Biochemist: The target is an Lrp/AsnC family transcriptional regulator from an unclassified Chryseobacterium, possibly just one domain of it.

Target sequence: MTVFAQIQLKEHQQKALLSFMNEASKISEVMECYHMTGAFDILLKVCVKDMEEYTAVISNKLSNLPFVGTIQSVFVLTEAKRELGYDIQ

Starting antibody Fv: VH: QVQLVQSGAEVKKPGSSVKVSCKASGGDFSYYQTGWVRQAPGQGLEWVGSVIQAYDMINYARKFQGRVTITADKSSNIAYMELTSLRFEDTAVYYCARISNFVEIGGNNTKLHLKVVWGQGTTVTVSS VL: QSALTQPPSASGSPGQSVTISCTGTYNDIGDHNYVSWYQQHAGKVPKLMIFEVSKRPSGVPDRFSGSKSGNTASLTVSGLQAEDEADYYCSSFVYTHNRLVFGGGTKLTVL

Predicted starting complex, target first:
């Protein structure tokens, strides 16, 4: 399961940004980390087995990142045929 | 904070098309999920589809696949749902919804939350 | 067809408690899914009564409560009042398909 985590930081200074990105890159579930311009500050690509693992990553790892304010999660569709299975009913 | 304002009621003939708009206040619309849900008279709520434009993530309920097109215009912060080949059973109220899965750090509860903001609804009547 | 199964009707006398069930699959209800409940009076738009399984929006009385066990969510209306007579719909957010799924609705009658 892939999740795009859209991060808003509590502070928007370059020091806060670099501190966050440095610590986020140490998290094994974080595959990609990007500085963004626009609606939010950081995009993380997070890979986990399921929602149980994702909620644990939120609680134990992402919540501890420096200056983290708001995390918005977008869940990536992994199988097109699973979507078709919902519609067949 | 966020408000979704939909286009006005429409009366359409069978075989025609309708395009319902949903304007969001503020922010970059393309990074949020915009869903569409309908309710026919005397019936329950039914998923039509959604878009997250920034990720090219589009889903349509199978019932509507081939007849529905859901888009978002980043420059105007307007999402659209177009339904073609209208039938009498397409008479319904059509709602847009912004769906957000989020965590706020430093709040009372550090866990995933779900927020759904609904538009006011657009009545589409299909009659001859 | 509805993805979530609700009883088509429920009833109770004033002052009693009524529980409405909402059953789905593991992916639809049991996988940390957030369930919401909507109340709809005849001719009106649906009103959110419960979100995130058990939370009440401001202005919703505490006699409305929600819970979830396994693949079944429940809405309980205690101290039943005449104005509680309405249709009730459950909804769940399904992470694997990024969609809301809905129950078929339950008509609650106050006897």
């Amino acid at each position: 399961m892939t999740v795009f985590a859209q991060i808003q930081l509590k502070e928007h200074q370059q020091k806060a940004l670099l501190s966050f990105m440095n610590e986020a890159s140490k998290i094994s579930e974080v595959m990609e980390c990007y500085h963004m311009t626009g609606a939010f500050d950081i995009l993380l690509k997070v890979c986990v087995k399921d929602m149980e693992e994702y909620t644990a990553v939120i609680s134990n790892k992402l919540s501890n990142l420096p200056f983290v304010g708001t995390i918005q999660s977008v869940f990536v569709l992994t199988e097109a045929k699973r979507e078709l299975g919902y519609d067949i009913q | 904070q966020v408000q979704l304002v939909q286009s006005g009621a429409e009366v359409k003939k069978p075989g025609s098309s309708v395009k319902v708009s949903c304007k969001a206040s503020g922010g970059d619309f393309s990074y949020y999920q915009t869903g569409w849900v309908r309710q026919a008279p005397g019936q329950g709520l039914e998923w039509v589809g959604s878009v997250i434009q920034a990720y090219d993530m589009i889903n349509y309920a199978r019932k509507f696949q081939g007849r529905v097109t859901i888009t978002a215009d980043k420059s105007s912060n307007i999402a659209y749902m177009e339904l073609t080949s209208l039938r009498f059973e397409d008479t319904a109220v059509y709602y847009c919804a912004r769906i957000s899965n989020f965590v706020e750090i430093g709040g009372n509860n550090t866990k995933l939350h779900l927020k759904v903001v609904w538009g006011q609804g657009t009545t589409v009547t299909v009659s001859s | 067809q509805s993805a979530l199964t609700q009883p088509p009707s429920a009833s109770g006398s004033p002052g009693q408690s009524v529980t409405i069930s909402c059953t789905g699959t593991y992916n639809d209800i049991g996988d940390h899914n957030y369930v919401s409940w909507y109340q709809q009076h005849a001719g009106k738009v649906p009103k959110l009564m419960i979100f995130e399984v058990s939370k009440r929006p401001s202005g919703v009385p505490d006699r409305f409560s929600g819970s979830k066990s396994g693949n079944t969510a429940s809405l309980t209306v205690s101290g039943l009042q005449a104005e509680d007579e309405a249709d009730y719909y459950c909804s769940s957010f399904v992470y694997t398909h990024n969609r809301l799924v809905f129950g078929g609705g339950t008509k609650l009658t106050v006897l």

Structural biologist: Every structure and effect on binding here is a model's prediction, with no assay behind it.

Biochemist: Take H:p.Tyr32His, L:p.Tyr95Glu and L:p.Asn98Ala, with H: and L: marking the heavy and light chains, each numbered sequentially, and unprefixed residues belonging to the target. H:Tyr32 rests on Gln72, L:Tyr95 lies against Met51 and Phe75, and L:Asn98 grazes Phe75 and Leu77. What is the predicted impact on binding strength?

Structural biologist: Predicted binding falls sharply, and the mutant has no reliable pose. A charged glutamate probably suits the greasy Met51 and Phe75 poorly, though the three substitutions cannot be separated.

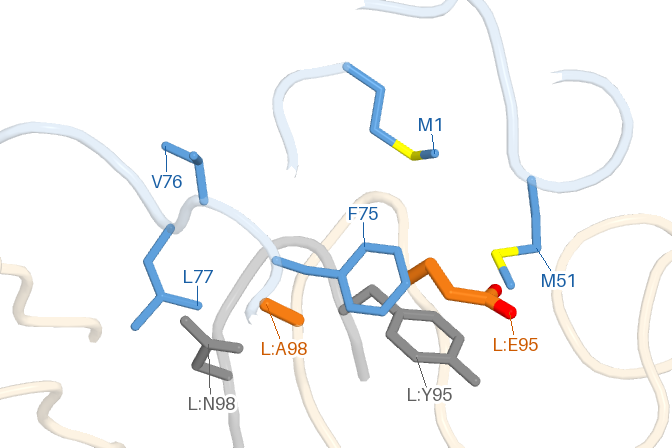
L:p.Tyr95Glu and L:p.Asn98Ala near Met51, Phe75 and Leu77, with old side chains gray, new ones orange and target residues blue. These views use one predicted model apiece and draw its polar contacts as dashes; a bond that most other predictions lack is treated as absent in the text.

Biochemist: H:p.Asn59Gly and L:p.Asp28Glu alter loop residues with no lasting target contact. Is my colleague right to expect poorer binding than the parent sequence, our best design so far?

Structural biologist: Yes, it is predicted to be weaker. Neither new residue engages the target. L:His32 leaves Glu52 while H:Leu112 gains Met51 and Tyr54, which does not clearly explain the decline.

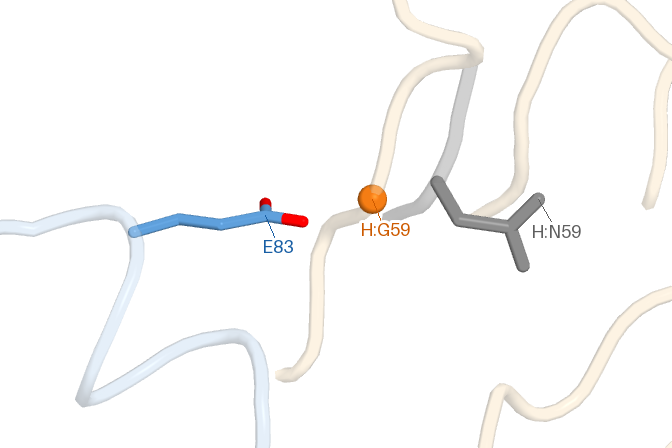
H:p.Asn59Gly, shown with the target's Glu83.

Biochemist: H:Tyr55, in CDR-H2, sits against Phe4 and Val74 and hydrogen-bonds to Gln6, while L:Tyr95 covers Met51 and Phe75. Do H:p.Tyr55Ile and L:p.Tyr95Gly give better predicted affinity?

Structural biologist: No, far poorer, with no dependable placement. Isoleucine cannot make that hydrogen bond and glycine has no side chain, so two anchors may be disappearing together.

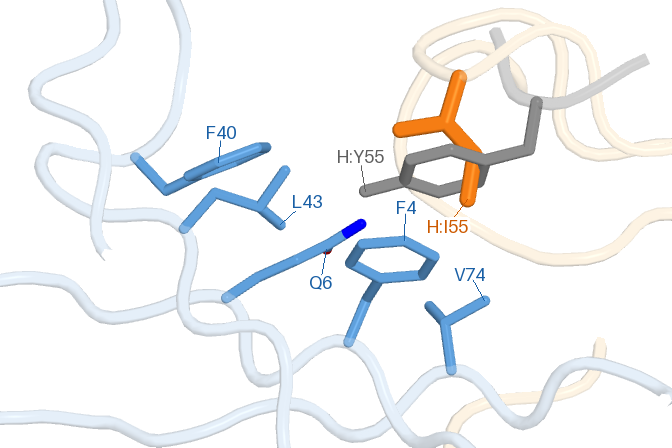
H:p.Tyr55Ile beside Phe4, Gln6 and Val74.

Biochemist: Consider H:p.Met57Phe, H:p.Phe102Val and L:p.Thr96Leu. H:Met57 contacts Val74 and Val76, H:Phe102 brushes Ile71 and Gln72, and L:Thr96 just reaches Leu77. How does modelled binding respond?

Structural biologist: It is essentially unaffected, so the parent sequence stays. H:Phe57 keeps both valines and adds Phe4, H:Val102 rests on Gln72, and L:Leu96 remains marginal. These positions seem to tolerate other hydrophobic shapes.

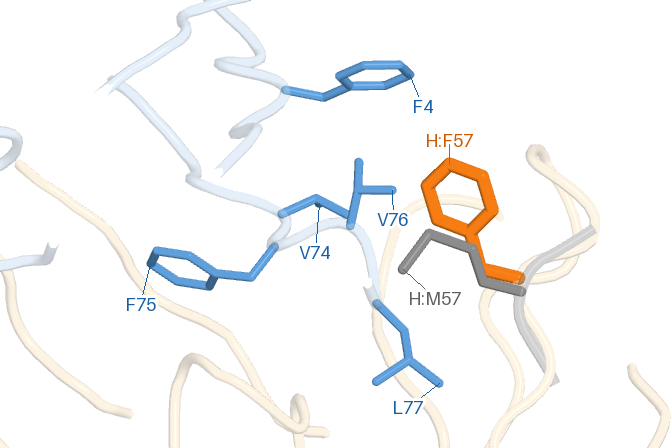
H:p.Met57Phe beside Phe4, Val74 and Val76.

Biochemist: Now H:p.Tyr32His, H:p.Phe102Ser and L:p.Asn98Ser. The tyrosine leans on Gln72, the phenylalanine skims Ile71 and Gln72, and the asparagine skims Phe75 and Leu77. My colleague expects weaker binding. Do you?

Structural biologist: No, it is predicted to bind more strongly, and this mutant becomes the parent sequence. L:Ser98 nestles against Phe75 and hydrogen-bonds to its backbone, while H:His32 and H:Ser102 make only glancing contact. Elsewhere, H:Asn59 reaches Leu77, and H:Val103 and H:Ile105 settle against Ile71. The new hydrogen bond is a plausible contributor, but no substitution is isolated.

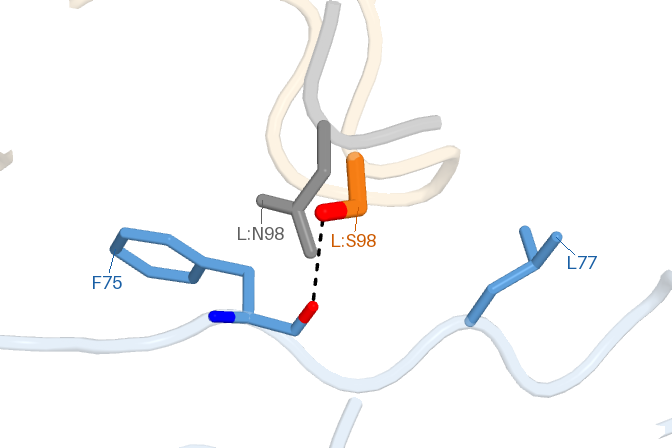
L:p.Asn98Ser beside Phe75 and Leu77.

Biochemist: In CDR-L3, L:Tyr95 still covers Met51 and Phe75, and L:Thr96 grazes Met1 and Leu77. Do L:p.Tyr95Leu and L:p.Thr96Val improve computed affinity?

Structural biologist: No, it is much poorer, and the pose is uncertain. Leucine at L:96 was tolerated earlier, so suspicion falls on L:95, where hydrophobicity alone may not replace a broad ring.

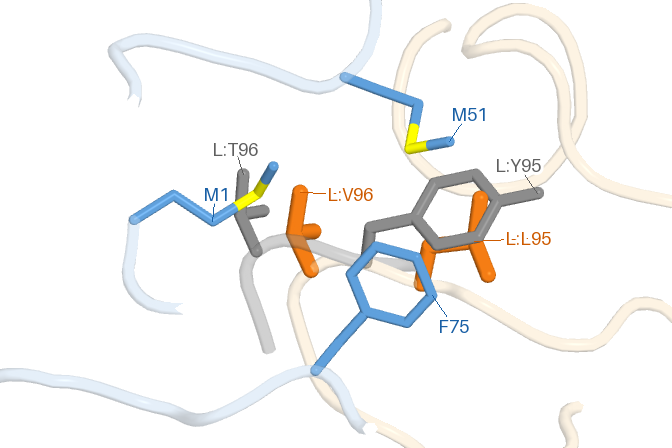
L:p.Tyr95Leu and L:p.Thr96Val near Met1, Met51 and Phe75.

Biochemist: H:Tyr55 now touches Phe4, Leu43 and Val74 and bonds to Gln6, while L:Tyr26 hydrogen-bonds to Asp50. What are H:p.Tyr55Arg and L:p.Tyr26Arg predicted to do?

Structural biologist: Binding strength drops steeply in the prediction, without a trustworthy pose. Arginine could in principle pair with Asp50, but at H:55 it would bring charge into a largely nonpolar site, which seems the likelier problem.

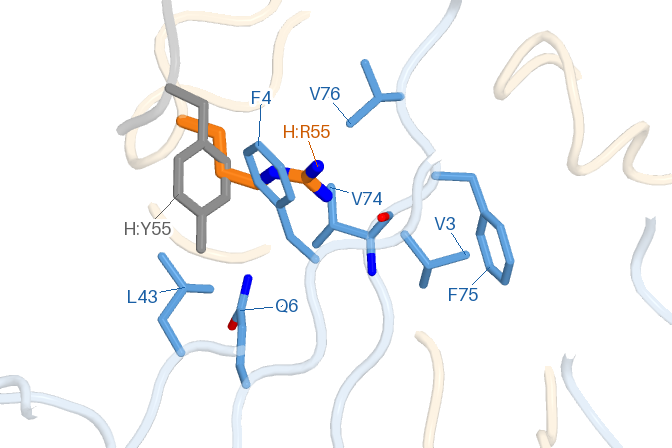
H:p.Tyr55Arg, overlaid on the parent sequence's pose, near Phe4, Gln6, Leu43 and Val74.

Biochemist: Next come H:p.Ile52Glu, H:p.Tyr55Ile and H:p.Val103Phe. H:Ile52 contacts Val74, H:Tyr55 fills the site by Phe4 and Gln6, and H:Val103 touches Ile58 and Ile71, pairing backbones with the latter. Is my colleague right to expect a loss?

Structural biologist: Yes, a large predicted loss. H:Phe103 keeps the backbone bond and reaches Met51, Tyr54 and Ile58. However, H:Ile55 retains only Phe4, and H:Glu52 puts a carboxylate against Val74. Either could outweigh the added packing.

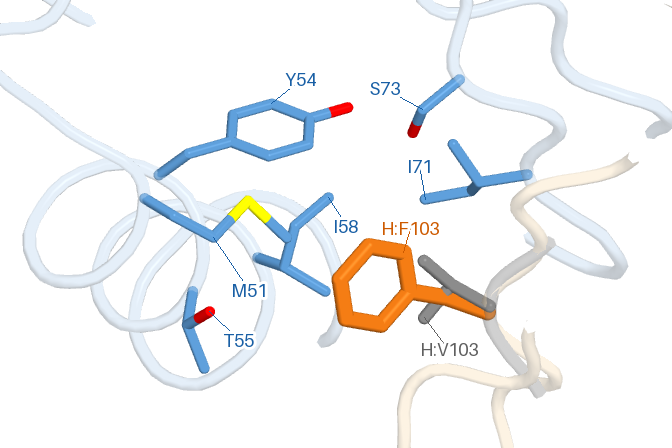
H:p.Val103Phe among Met51, Tyr54, Ile58 and Ile71.

Biochemist: In CDR-L1, L:Asp31 lies against Met51 and the like-charged Asp50, and hydrogen-bonds to the backbone of Met51 and Glu52. L:His32 touches both Met51 and Glu52, bonding to the latter. Do L:p.Asp31Gly and L:p.His32Gln raise predicted affinity?

Structural biologist: No, it is far lower, with no convincing pose. Aspartate is well suited to capping the free backbone NH groups where a helix begins, as one does at Met51. Losing that may cost more than relieving the repulsion saves.

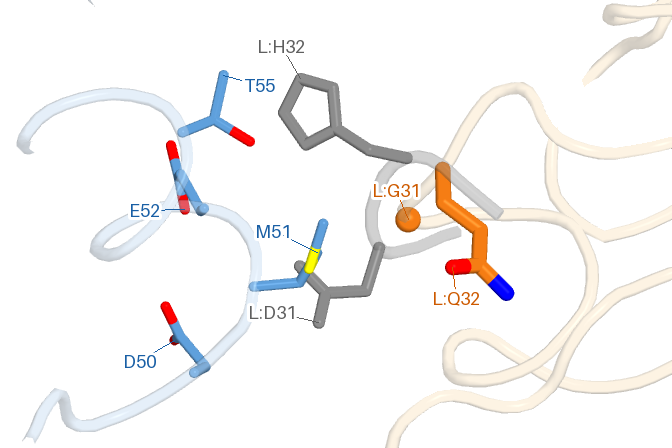
L:p.Asp31Gly and L:p.His32Gln beside Asp50, Met51 and Glu52.

Biochemist: Take H:p.Ser102Asn, L:p.Tyr95Pro and L:p.Ser98Asn. H:Ser102 brushes Ile71 and Gln72, L:Tyr95 covers Met51 and Phe75, and L:Ser98 touches Phe75 and bonds to its backbone. What is the computed effect?

Structural biologist: Predicted binding decreases. H:Asn102 bonds to Gln72, and L:Asn98 keeps the backbone bond but leans on Leu77. L:Pro95 still meets Met51 and Phe75, with L:Tyr34 and L:Phe93 joining in on Phe75, perhaps partly compensating for the tyrosine. L:Tyr26 loses its bond to Asp50.

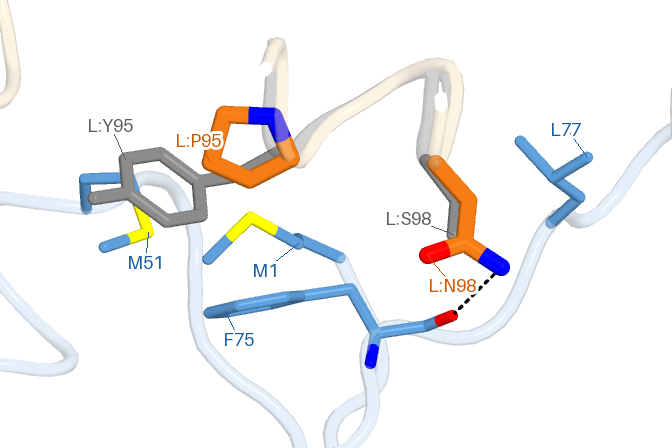
L:p.Tyr95Pro and L:p.Ser98Asn near Met51, Phe75 and Leu77.

Biochemist: Suppose L:p.Asp31Gly and L:p.His32Gln, at the residues holding Met51 and Glu52, come with L:p.His97Tyr, where the histidine just reaches Leu77. Would my colleague be right to expect poorer binding?

Structural biologist: Yes, far poorer by prediction, and again no pose is reliable. The added tyrosine does not offset the CDR-L1 pair.

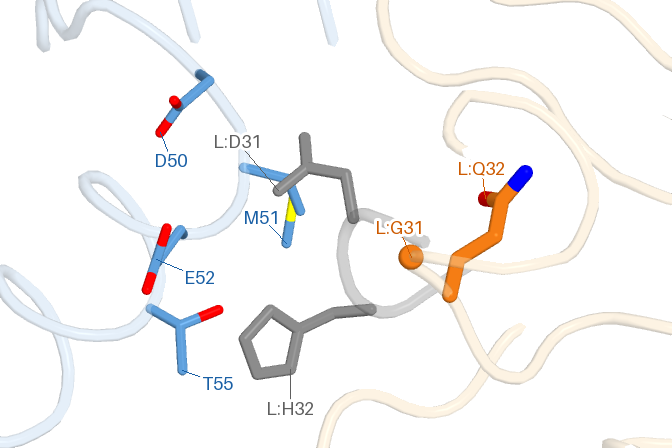
L:p.Asp31Gly and L:p.His32Gln near Asp50, Met51, Glu52 and Thr55.

Biochemist: In CDR-H3, H:Val103 touches Ile58 and pairs backbones with Ile71, H:Ile105 contacts Ser63, Val68 and Ile71, and H:Leu112 meets Met51 and Thr55. Do H:p.Val103Pro, H:p.Ile105Phe and H:p.Leu112Met give better modelled affinity?

Structural biologist: No, much poorer, and the antibody docks differently. H:Pro103 lies on Thr55 and Ile58, H:Phe105 moves to Met51, Tyr54, Ser73 and Phe75, and H:Met112 meets Ile58. The Ile71 bond is gone. Proline has no backbone NH, so it may break the loop's pairing with the target strand.

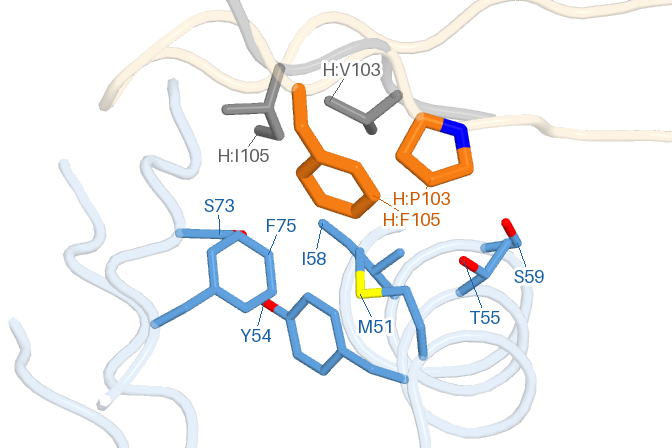
H:p.Ile105Phe and H:p.Val103Pro near Met51, Tyr54, Ile58 and Phe75, with the old binder overlaid on the new pose.

Biochemist: How do H:p.Ser102Asn and L:p.Asp31Asn affect predicted binding? The serine skims Ile71 and Gln72, and the aspartate bonds to the backbone of Met51 and Glu52, close to Asp50.

Structural biologist: It weakens greatly. H:Asn102 touches and bonds to Gln72, but L:Asn31 only grazes Met51, and L:His32 no longer rests on Met51 or Glu52. L:Tyr26 switches from Asp50 to Glu52. Although H:Asn102 may contribute, the lost bonds suggest that a neutral amide caps this helix less well than a carboxylate.

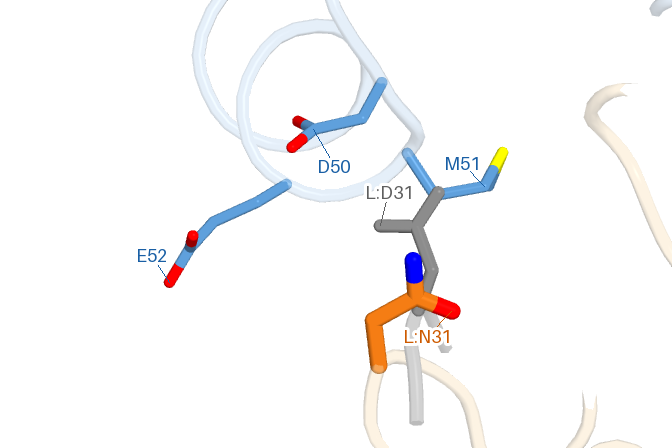
L:p.Asp31Asn beside Asp50, Met51 and Glu52.

Biochemist: Now H:p.Asp28Ser and H:p.Asn101His. H:Asp28 has no persistent contact in this parent sequence. H:Asn101 touches Ser73 and Phe75 and pairs backbones with Ser73. My colleague expects weaker binding. Is that your view?

Structural biologist: No, predicted binding is stronger, and this becomes the parent sequence. H:His101 keeps the backbone pairing and lies against Phe75, while H:Ser28 stays clear of the target. H:Tyr31 gains a backbone hydrogen bond to Gln72, H:Thr110 reaches Ser59 and L:Ser98 adds Leu77, though H:Leu112 leaves Met51. A ring may suit Phe75, but either substitution could be responsible.

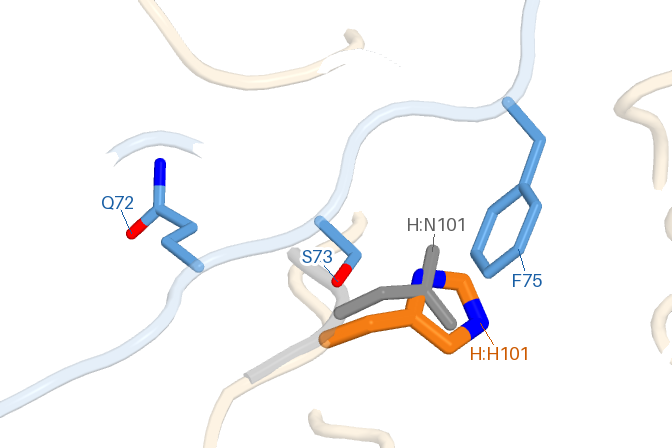
H:p.Asn101His beside Gln72, Ser73 and Phe75.

Biochemist: H:Asn59 rests on Leu77, H:Leu112 now contacts Tyr54 and Ile58, and L:Tyr26 bonds to Asp50. Do H:p.Asn59Asp, H:p.Leu112Ile and L:p.Tyr26Ser improve predicted affinity?

Structural biologist: No, it is far poorer, and the pose shifts. H:Ile112 keeps both partners, but H:Asp59 hardly reaches Leu77, L:Ser26 loses Asp50, and H:Tyr31 gives up several contacts. Serine is probably too short, and a charge may be unwelcome beside leucine.

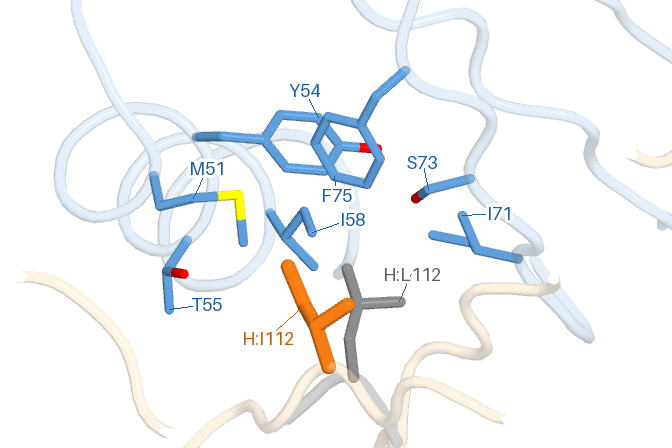
H:p.Leu112Ile near Tyr54 and Ile58.

Biochemist: H:Tyr55 touches Phe4 and Leu43 and bonds to Gln6, while H:Ser102 now rests on Gln72. What is the modelled impact of H:p.Tyr55Ile with H:p.Ser102Arg?

Structural biologist: Predicted binding falls a long way, with a displaced pose. H:Arg102 still touches Gln72, but H:Tyr31 and H:His32 lose their bonds to it, and H:Ile55 keeps only Phe4. Every mutant lacking H:Tyr55 so far fares badly, suggesting that its ring and hydroxyl matter, although it never changes alone.

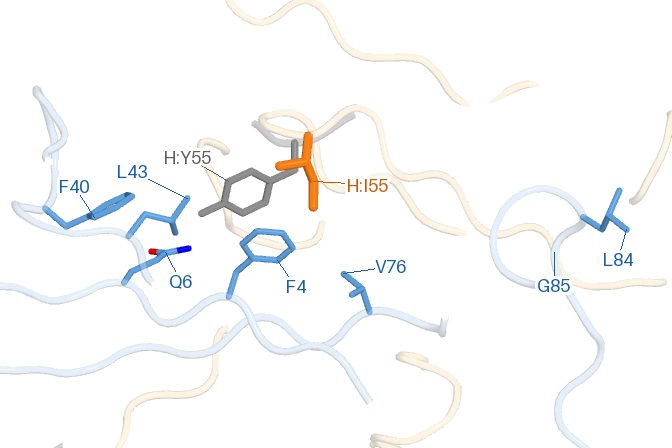
H:p.Tyr55Ile near Phe4, Gln6 and Leu43.

Biochemist: Consider H:p.Tyr31Met, H:p.Ile52Val and H:p.His101Arg. H:Tyr31 lies against Gln6, Ala39 and Phe40, with backbone hydrogen bonds to Gln6 and Gln72. H:Ile52 contacts Val74, and H:His101 touches Phe75 while pairing with Ser73. Is my colleague right to expect poorer binding?

Structural biologist: Yes, the predicted decline is large, and no pose is dependable. Replacing two rings with flexible chains and shortening the isoleucine plausibly loosens three contacts at once.

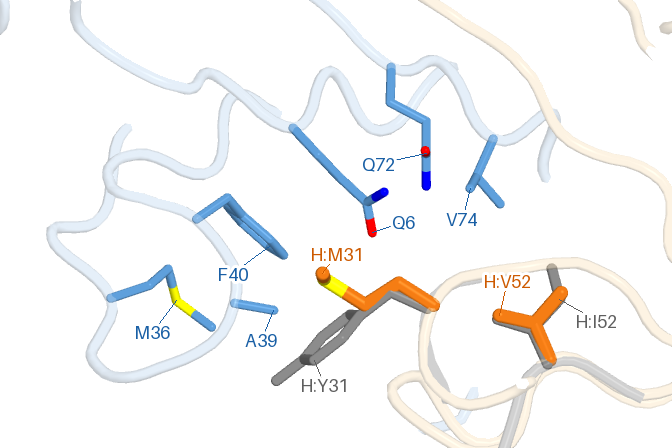
H:p.Tyr31Met and H:p.Ile52Val, overlaid on the parent sequence's pose, near Gln6, Ala39, Phe40 and Val74.

Biochemist: Which design comes out best overall?

Structural biologist: The one carrying H:p.Tyr32His, H:p.Phe102Ser and L:p.Asn98Ser, plus H:p.Asp28Ser and H:p.Asn101His. It is predicted to bind far better than the start, with a confidently modelled interface.

Final sequence: VH: QVQLVQSGAEVKKPGSSVKVSCKASGGSFSYHQTGWVRQAPGQGLEWVGSVIQAYDMINYARKFQGRVTITADKSSNIAYMELTSLRFEDTAVYYCARISHSVEIGGNNTKLHLKVVWGQGTTVTVSS VL: QSALTQPPSASGSPGQSVTISCTGTYNDIGDHNYVSWYQQHAGKVPKLMIFEVSKRPSGVPDRFSGSKSGNTASLTVSGLQAEDEADYYCSSFVYTHSRLVFGGGTKLTVL

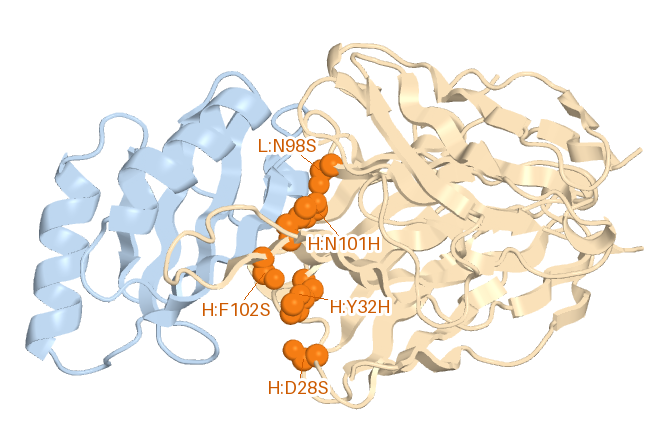
The final complex, with the target pale blue, the binder pale orange and side chains that differ from the start as orange spheres.

Biochemist: So what does this target want from a binder?

Structural biologist: The predictions favor a CDR-H3 that runs along the target's strand, with H:101, H:103 and H:105 pairing backbones with Ser73, Ile71 and Gly69, and aliphatic side chains at H:105 and H:112 meeting the nearby nonpolar surface. They favor tyrosines at H:55 for Phe4, Leu43 and Gln6, at L:95 for Met51 and Phe75, and probably at H:31 for Phe40 and L:26 for Asp50. Hydrophobic residues at H:52 and H:57 cover Val74 and Val76, while H:His101 and a small, hydrogen-bonding L:Ser98 suit Phe75. L:Asp31, beside L:His32, appears worth keeping as a helix cap despite the neighboring acids.

They disfavor replacing those tyrosines, putting charges against nonpolar patches, neutralizing L:Asp31 and placing proline in the paired stretch of CDR-H3. Since the substitutions always come in groups, each preference for a single position remains an inference.